# Mutating a minibinder against phosphomevalonate dehydratase

The target was phosphomevalonate dehydratase from a Nitrososphaerota archaeon: MAAQEARLRCGDDKFSEIGRNRLLGRRGEDSVQADRGDSGGGNELTKVLYFKGRVLLEGRAKGEALVTRRAFTFAHGVEPSTGVVTDVRSDLMGESVREKVLFFPFGKGSTTGAAWFLETVRVGNGPAAVLTQTAETMVVTGAVLGEILYGRRIPVMTDFPTTMAEVIRTGDLITVETKDRQVSVTRENDD

The starting binder was a 63-residue miniprotein: MDEFEATEDFLRRLRRLADRQSDELRDFLSDEDNLAIFLEVFLVFKNGKSPSFFDPDFFDFFR

The two are predicted to dock like this:
């Protein structure tokens, strides 16, 4: 019983340690265990960033980030049969949302957007998770219905800071763990 | 067409999902506008047998 409270106090360090992970190259969440990788690569810092958000739909997911800093909608902008972004005004045009951790700041909450998202999910081309800066009715509606109607679970988190969009990039590996209200962002070796 | 039973089953599944999820999801879904959108999209997918879901004119209806 008392052990749970001790873990909560350690969690505060994760957000203040974004710079520390860059400087020291640690995988902050597990900490010490393990780590035989300590031997040779002193310069090979692990670039892991952590962000907290508000959980709208619980779950776990992992995938490559697909990131935009512009408004995003599925309505007339994603081909459901492929998951490919077809909106010529989107900086994601030509990318597929399928199995990605999709990040966008906000969209246009609407029945049309929700229906297009849900159809994309129904045919198996939906994202692995959705992360936003503000809550988006299109996404929550489509993800809930996707789970209820088709058994497809897509975690949704929101309220991420604008600084997240400034530092993450398409292609980063994102792990979503809603029990911790947190995502971790890992970049492949790209010095 | 058994719309009342499908709607009752949907609401039961929605309540079960909300009970497993955070308070934030329940608050979001308790908004009448959000719930109305949920029901509207649910009915489109329940009533739209497969060909009508892919009809370009159908999606134009939402424009």

The site centered on a largely hydrophobic target helix bearing Thr137, Val140, Thr141, Val144, Leu145 and Ile148. The binder's first three helices lay against it, and the third also reached a target helix carrying Ala115, Leu118 and Glu119. The strand and loop from Arg54 to Glu58 of the target formed one edge.

All structures and binding outcomes here are predictions, with no measured affinities behind them. Each round mutated the incumbent, the best binder so far, and was judged against it.

## Round 1: F10R+L25V

The binder's Phe10 packed against the target's Leu145 and Ile148, while Leu25 only grazed Leu56, Leu57, Val140 and Val144. With F10R+L25V, predicted binding held steady, and the starting design remained the incumbent.

In a shifted pose, Arg10 found no lasting partner, and the binder's Arg20 lost its salt bridge to the target's Glu147. Val25 settled against the target's Leu57 and Val144, so gains and losses may have canceled.

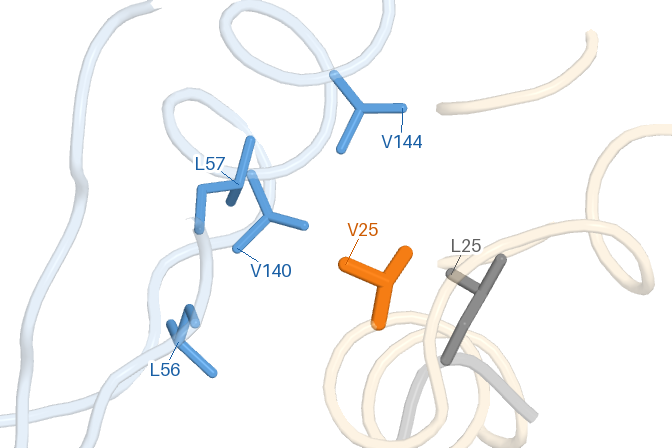
L25V near target Leu56, Leu57, Val140 and Val144, with the old binder laid onto the new pose; in close-ups, old side chains are gray, new ones orange and target residues blue. Dashes in these pictures mark polar contacts in a single prediction; the discussion ignores those that don't recur across predictions.

## Round 2: F45Y+F59L

Phe45, in the binder's third helix, rested on the target's Ala115, Leu118 and Glu119, and Phe59, in the fourth, on Trp116. Making F45Y+F59L lowered predicted binding, and the pair was dropped.

The variant could not be placed reliably. Either the added hydroxyl or the loss of a ring beside the target's tryptophan could have been responsible.

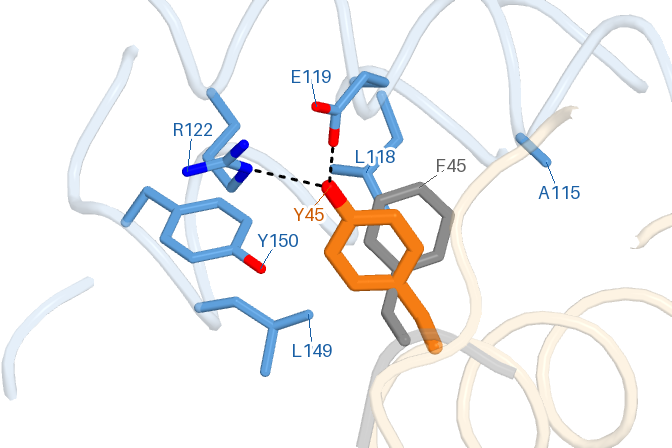
F45Y with target Ala115, Leu118, Glu119, Arg122, Leu149 and Tyr150.

## Round 3: F45Y

F45Y alone added a hydroxyl to the ring lying on the target's Ala115, Leu118 and Glu119. Modelled binding was weaker than the incumbent's, and the mutation was not kept.

Again the pose was uncertain. Burying a hydroxyl costs it its hydrogen bonds to water, which may be a poor trade on this partly nonpolar patch.

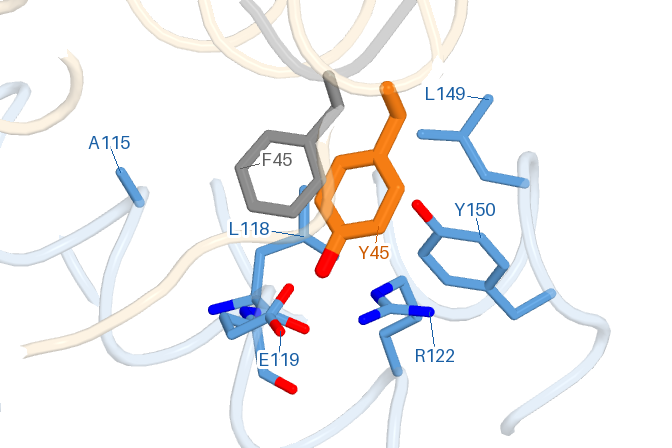
F45Y laid onto the earlier design's pose, near target Ala115, Leu118, Glu119 and Tyr150.

## Round 4: L17G+R20D

In the binder's first helix, Leu17 packed on the target's Val144 and Ile148, and Arg20 paired with Glu147 while sitting near the like-charged Arg153. In the modelled complex, L17G+R20D bound far less favorably and was discarded.

No dependable pose emerged. Glycine removes a hydrophobic side chain and tends to destabilize helices, while aspartate could repel the target's Glu147. Their effects could not be separated.

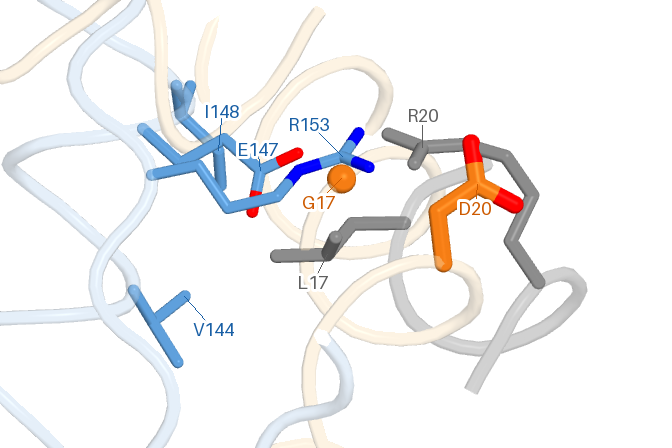
L17G+R20D laid onto the earlier design's pose, with target Val144, Glu147, Ile148 and Arg153.

## Round 5: I37E

Ile37, in the binder's third helix, leaned on the target's Thr137. Adding I37E was expected to weaken binding, so isoleucine stayed.

The model gave no trustworthy placement. A carboxylate probably suited this spot poorly, being costly to bury and less able than isoleucine to pack against threonine's methyl group.

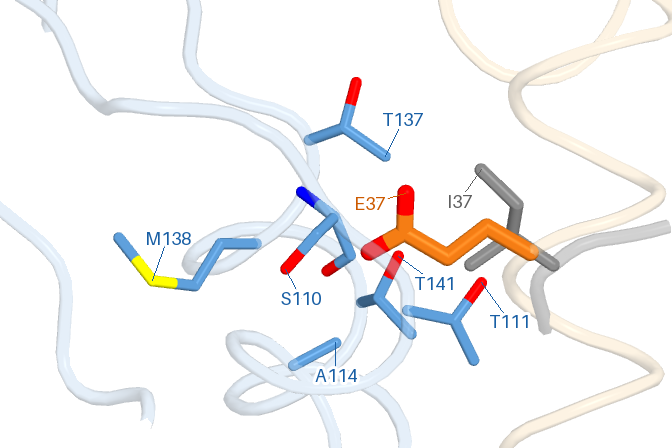
I37E with target Ser110, Thr111, Ala114, Thr137, Met138 and Thr141.

## Round 6: F28A+E40G

Phe28, in the binder's second helix, covered the target's Thr137 and Val140, while Glu40, in the third, just brushed Thr111. F28A+E40G seemed to hurt predicted binding and was set aside.

The binding mode was unresolved. Alanine may have left the hydrophobic patch uncovered, or glycine may have loosened the third helix.

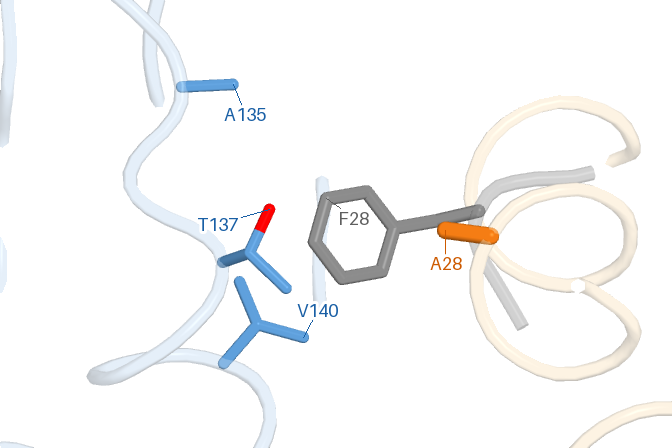
F28A with target Ala135, Thr137 and Val140.

## Round 7: L17F+F38T

The binder's Leu17 lay on the target's Val144 and Ile148, and Phe38 spanned Val140, Thr141, Val144 and Leu145. With L17F+F38T, predicted binding improved greatly, and the variant became the incumbent.

The pose shifted. Phe17 kept leucine's partners and also reached the target's Leu57 and Glu147, while Thr38 touched only Thr141 and Leu145. The binder's Arg20 lost both its salt bridge and its proximity to the target's Arg153. A larger side chain at one position and a smaller one at the other may have seated the helices better, but neither mutation could be credited alone.

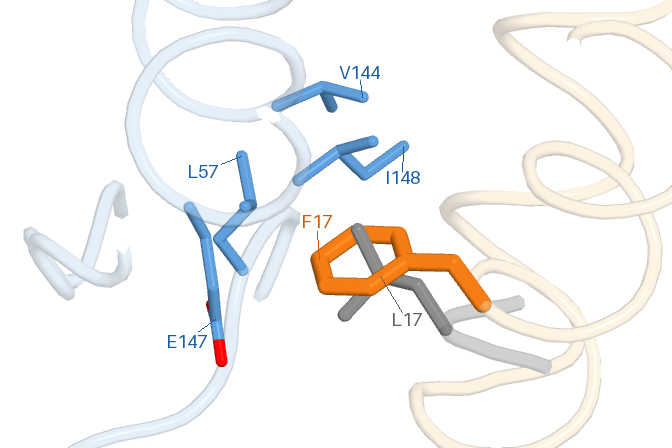
L17F with target Leu57, Val144, Glu147 and Ile148.

## Round 8: D55F+P56S

Asp55, in a binder loop, had no stable target contact, and Pro56, starting the fourth helix, barely reached the target's His76. On making D55F+P56S, computed binding stayed put, and the incumbent stood.

Phe55 packed on the target's Ala115 and Trp116, Ser56 had no steady partner, and the binder's Phe59 left the target's Thr112. Extra packing from this loop apparently brought no net benefit.

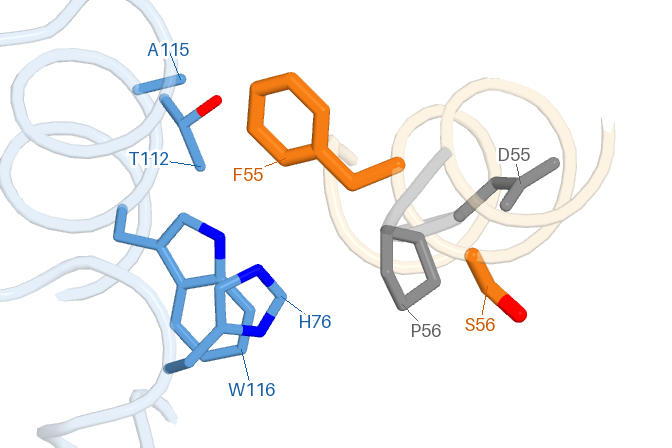
D55F+P56S with target His76, Thr112, Ala115 and Trp116.

## Round 9: S22G

Ser22, linking the binder's first two helices, by now only skimmed the target's Val55, Leu56 and Glu58. Predicted binding of S22G was stronger than the incumbent's, and the mutation was carried forward.

Gly22 made no steady contact itself, but the pose moved. The binder's Gln21 gained packing on the target's Leu57 and Phe54 on Pro80, while Leu25 lost its contact with Leu57. Glycine allows backbone angles that other residues disfavor, so it may have eased the turn between the helices.

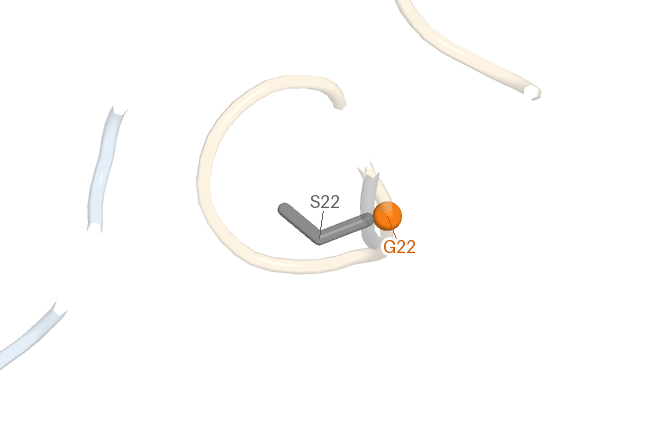
S22G, with the old binder laid onto the new pose and no target residue near enough to draw.

## Round 10: F45Y+K49F

The binder's Phe45 still sat on the target's Ala115, Leu118 and Glu119, while Lys49, in the following loop, had no regular partner. In the model, F45Y+K49F bound less favorably and was not adopted.

Tyr45 hydrogen-bonded to the backbone of the target's Ala115 and Glu119 and to the Glu119 side chain, but no longer packed on Ala115. Phe49 stayed free. The new bonds may not have repaid the cost of taking the hydroxyl out of water.

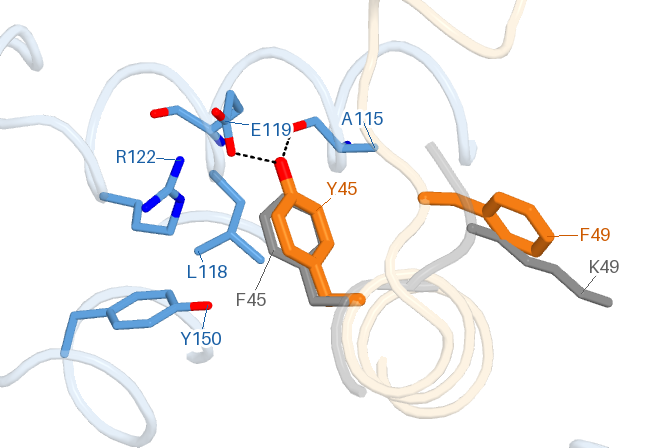
F45Y+K49F with target Ala115, Leu118, Glu119, Arg122 and Tyr150.

## Round 11: F45Y

F45Y was next made alone in this incumbent, at the ring facing the target's Ala115, Leu118 and Glu119. It was expected to make binding weaker, and phenylalanine was retained.

Tyr45 formed the same hydrogen bonds and kept its packing on the target's Ala115, so losing that contact was not the explanation. The pose shifted, and the binder's Phe54 left the target's Pro80 and Trp116. Every Tyr45 variant had fared worse, suggesting that the hydroxyl was poorly accommodated even with partners available.

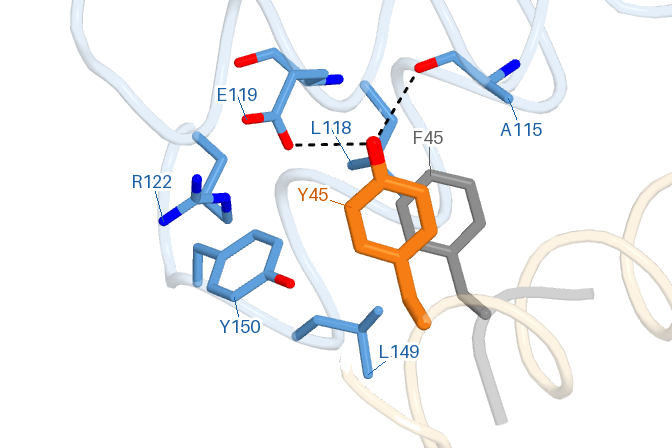
F45Y with target Ala115, Leu118, Glu119, Arg122, Leu149 and Tyr150.

## Round 12: K49F

K49F alone replaced the binder's loop lysine, which had no steady hold on the target. The change seemed to do nothing for predicted binding and was not kept.

Phe49 was equally unengaged, though in a shifted pose the binder's Thr38 hydrogen-bonded to the target's Thr141. This result pointed to tyrosine as the liability in round 10.

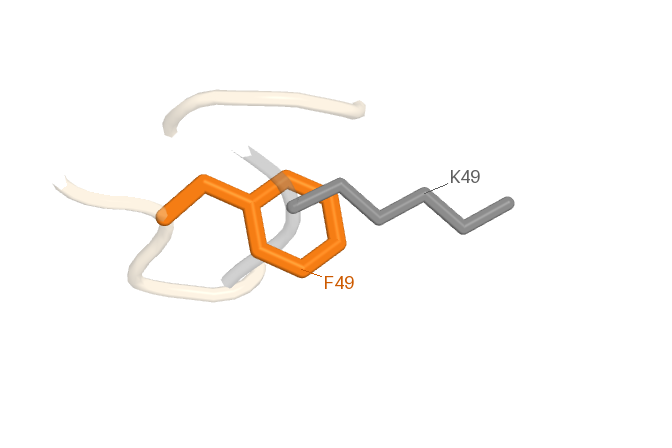
K49F, with the old binder laid onto the new pose and no target residue in range.

## Round 13: F17Y+F53D

The binder's Phe17 packed on the target's Leu57, Val144, Glu147 and Ile148, whereas Phe53, in a loop, had no persistent contact. With F17Y+F53D, modelled binding held level, leaving the incumbent in place.

Tyr17 lost the target's Leu57 but kept the other partners and hydrogen-bonded to Glu147, while Asp53 remained unattached. As the pose moved, the binder's Asn34 lost its hydrogen bond to the target's Thr137. Position 17 appeared to tolerate a hydroxyl, perhaps because it could point toward the polar rim of the patch.

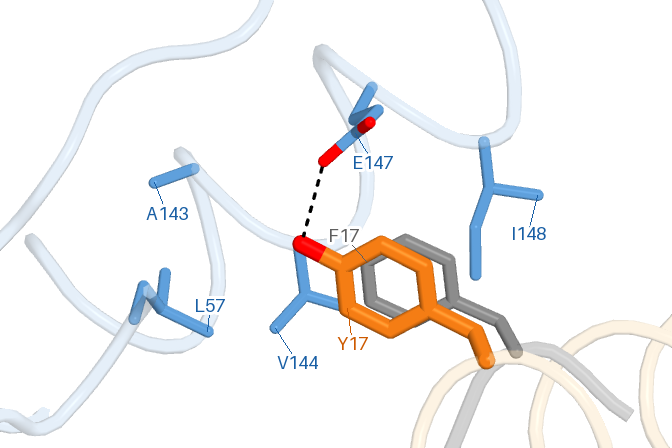
F17Y with target Leu57, Ala143, Val144, Glu147 and Ile148.

## Round 14: K49F+F53E

Neither Lys49 nor Phe53 of the binder engaged the target consistently. Making K49F+F53E left computed binding about where it was, and neither mutation was retained.

The replacements found no partners either. The binder's Thr38 gained a hydrogen bond to the target's Thr141, and Phe54 lost its packing. The mutated positions probably lay too far from the surface for their chemistry to matter.

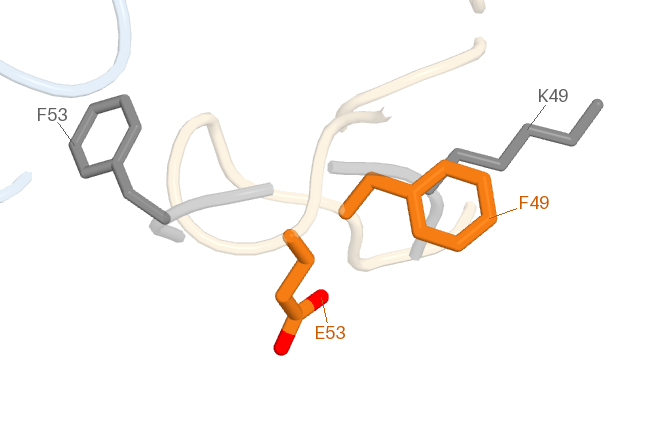
K49F+F53E, with the old binder laid onto the new pose and no target residue close enough to show.

## Round 15: Q21F+S30P

Gln21, ending the binder's first helix, packed on the target's Leu57 and Glu58 and hydrogen-bonded to the Glu58 backbone. Ser30, in the second helix, had no steady contact. Predicted binding of Q21F+S30P was far weaker than the incumbent's, and the variant was dropped.

It yielded no reliable pose. Phenylalanine cannot supply glutamine's side-chain hydrogen bonds, and proline can break a helix, so either or both could have done the damage.

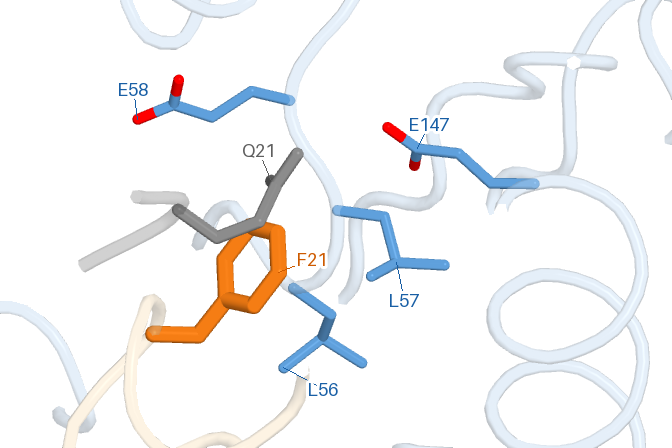
Q21F with target Leu56, Leu57, Glu58 and Glu147.

## Round 16: F54G

Phe54, in a binder loop, packed on the target's Pro80, Trp116 and Glu119. In the modelled complex, F54G bound about as favorably as the incumbent, which was kept.

Gly54 had none of those contacts. The ring had already slipped away in other variants, suggesting a loose association that contributed little.

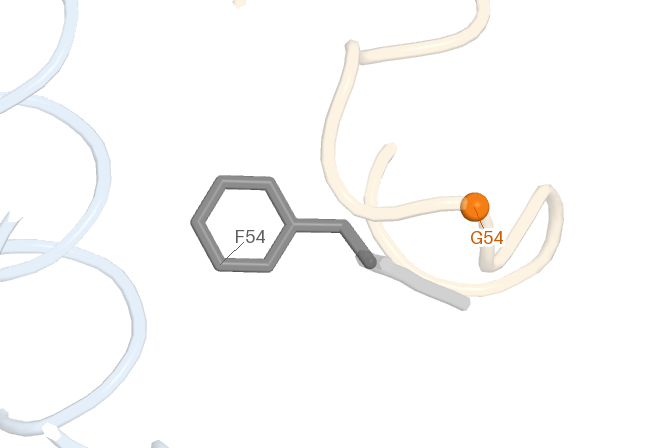
F54G, with the old binder laid onto the new pose and no target residue within drawing distance.

## Round 17: F4Q+F54L

Phe4, early in the binder's first helix, barely met the target's Arg9, and Phe54 lay on Pro80, Trp116 and Glu119. Adding F4Q+F54L made no appreciable difference to expected binding, and the incumbent remained.

The pose shifted, with neither Gln4 nor Leu54 holding a contact. Both rings seemed dispensable.

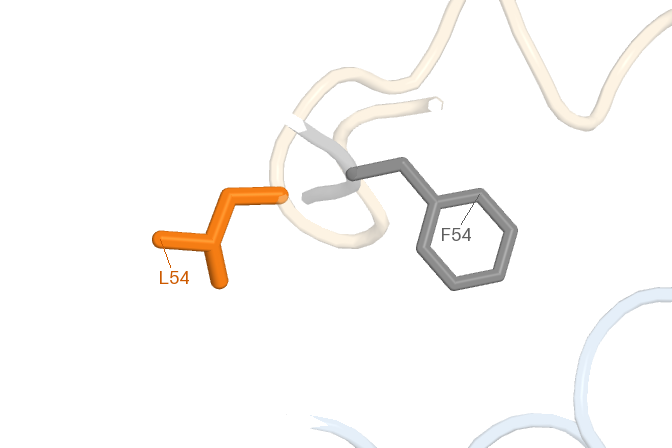
F54L, with the old binder laid onto the new pose and no target residue nearby.

## Round 18: D33E

Asp33, in the binder's third helix, had no sustained target contact. D33E seemed to leave predicted binding unchanged and was not adopted.

Glu33 kept the charge and likewise found no partner. The binder's Thr38 again hydrogen-bonded to the target's Thr141 while Phe54 disengaged, a trade that the mutated residue's contacts did not explain.

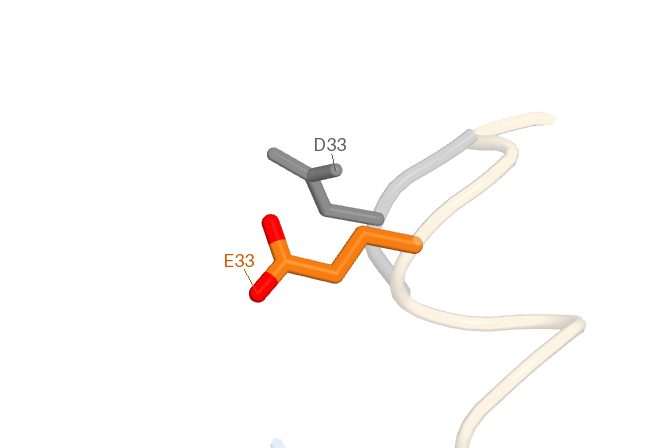
D33E, with no target residue close enough to draw.

## The final design and what the target wants

The best design overall carried L17F+S22G+F38T, from rounds 7 and 9: MDEFEATEDFLRRLRRFADRQGDELRDFLSDEDNLAITLEVFLVFKNGKSPSFFDPDFFDFFR

It was predicted to bind far better than the start, with a confidently modelled interface.

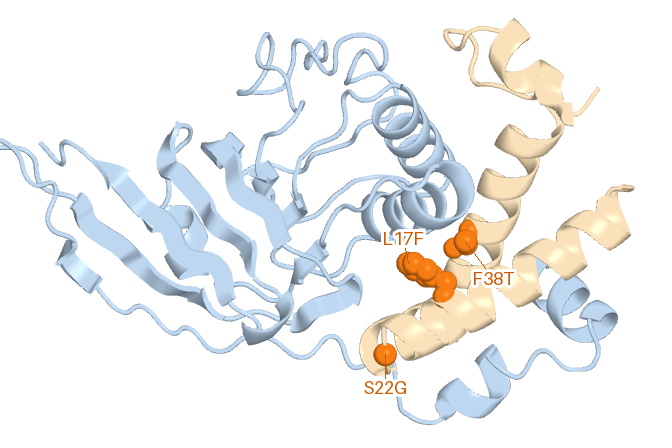
The whole final complex, with the target pale blue, the binder pale orange and side chains that differ from the start as orange spheres.

The predictions favor an aromatic ring at binder position 17, over the target's Val144, Glu147 and Ile148, together with a small threonine at 38, against Thr141 and Leu145. They favor glycine in the turn at 22, phenylalanine at 45 against the target's Ala115, Leu118 and Glu119, and nonpolar isoleucine at 37 against Thr137. The binder's Phe28, over the target's Thr137 and Val140, and Gln21, bonded to the Glu58 backbone, also look worth keeping, although each was changed only in a pair. Binder positions 4, 33, 49, 53 and 54 appear permissive.

The predictions argue against tyrosine at 45, glutamate at 37 and, more tentatively, glycine or proline within the helices. Added hydrogen bonds and extra loop packing did not by themselves improve modelled binding, so the fit of the helices against the target's hydrophobic surface appears to matter most.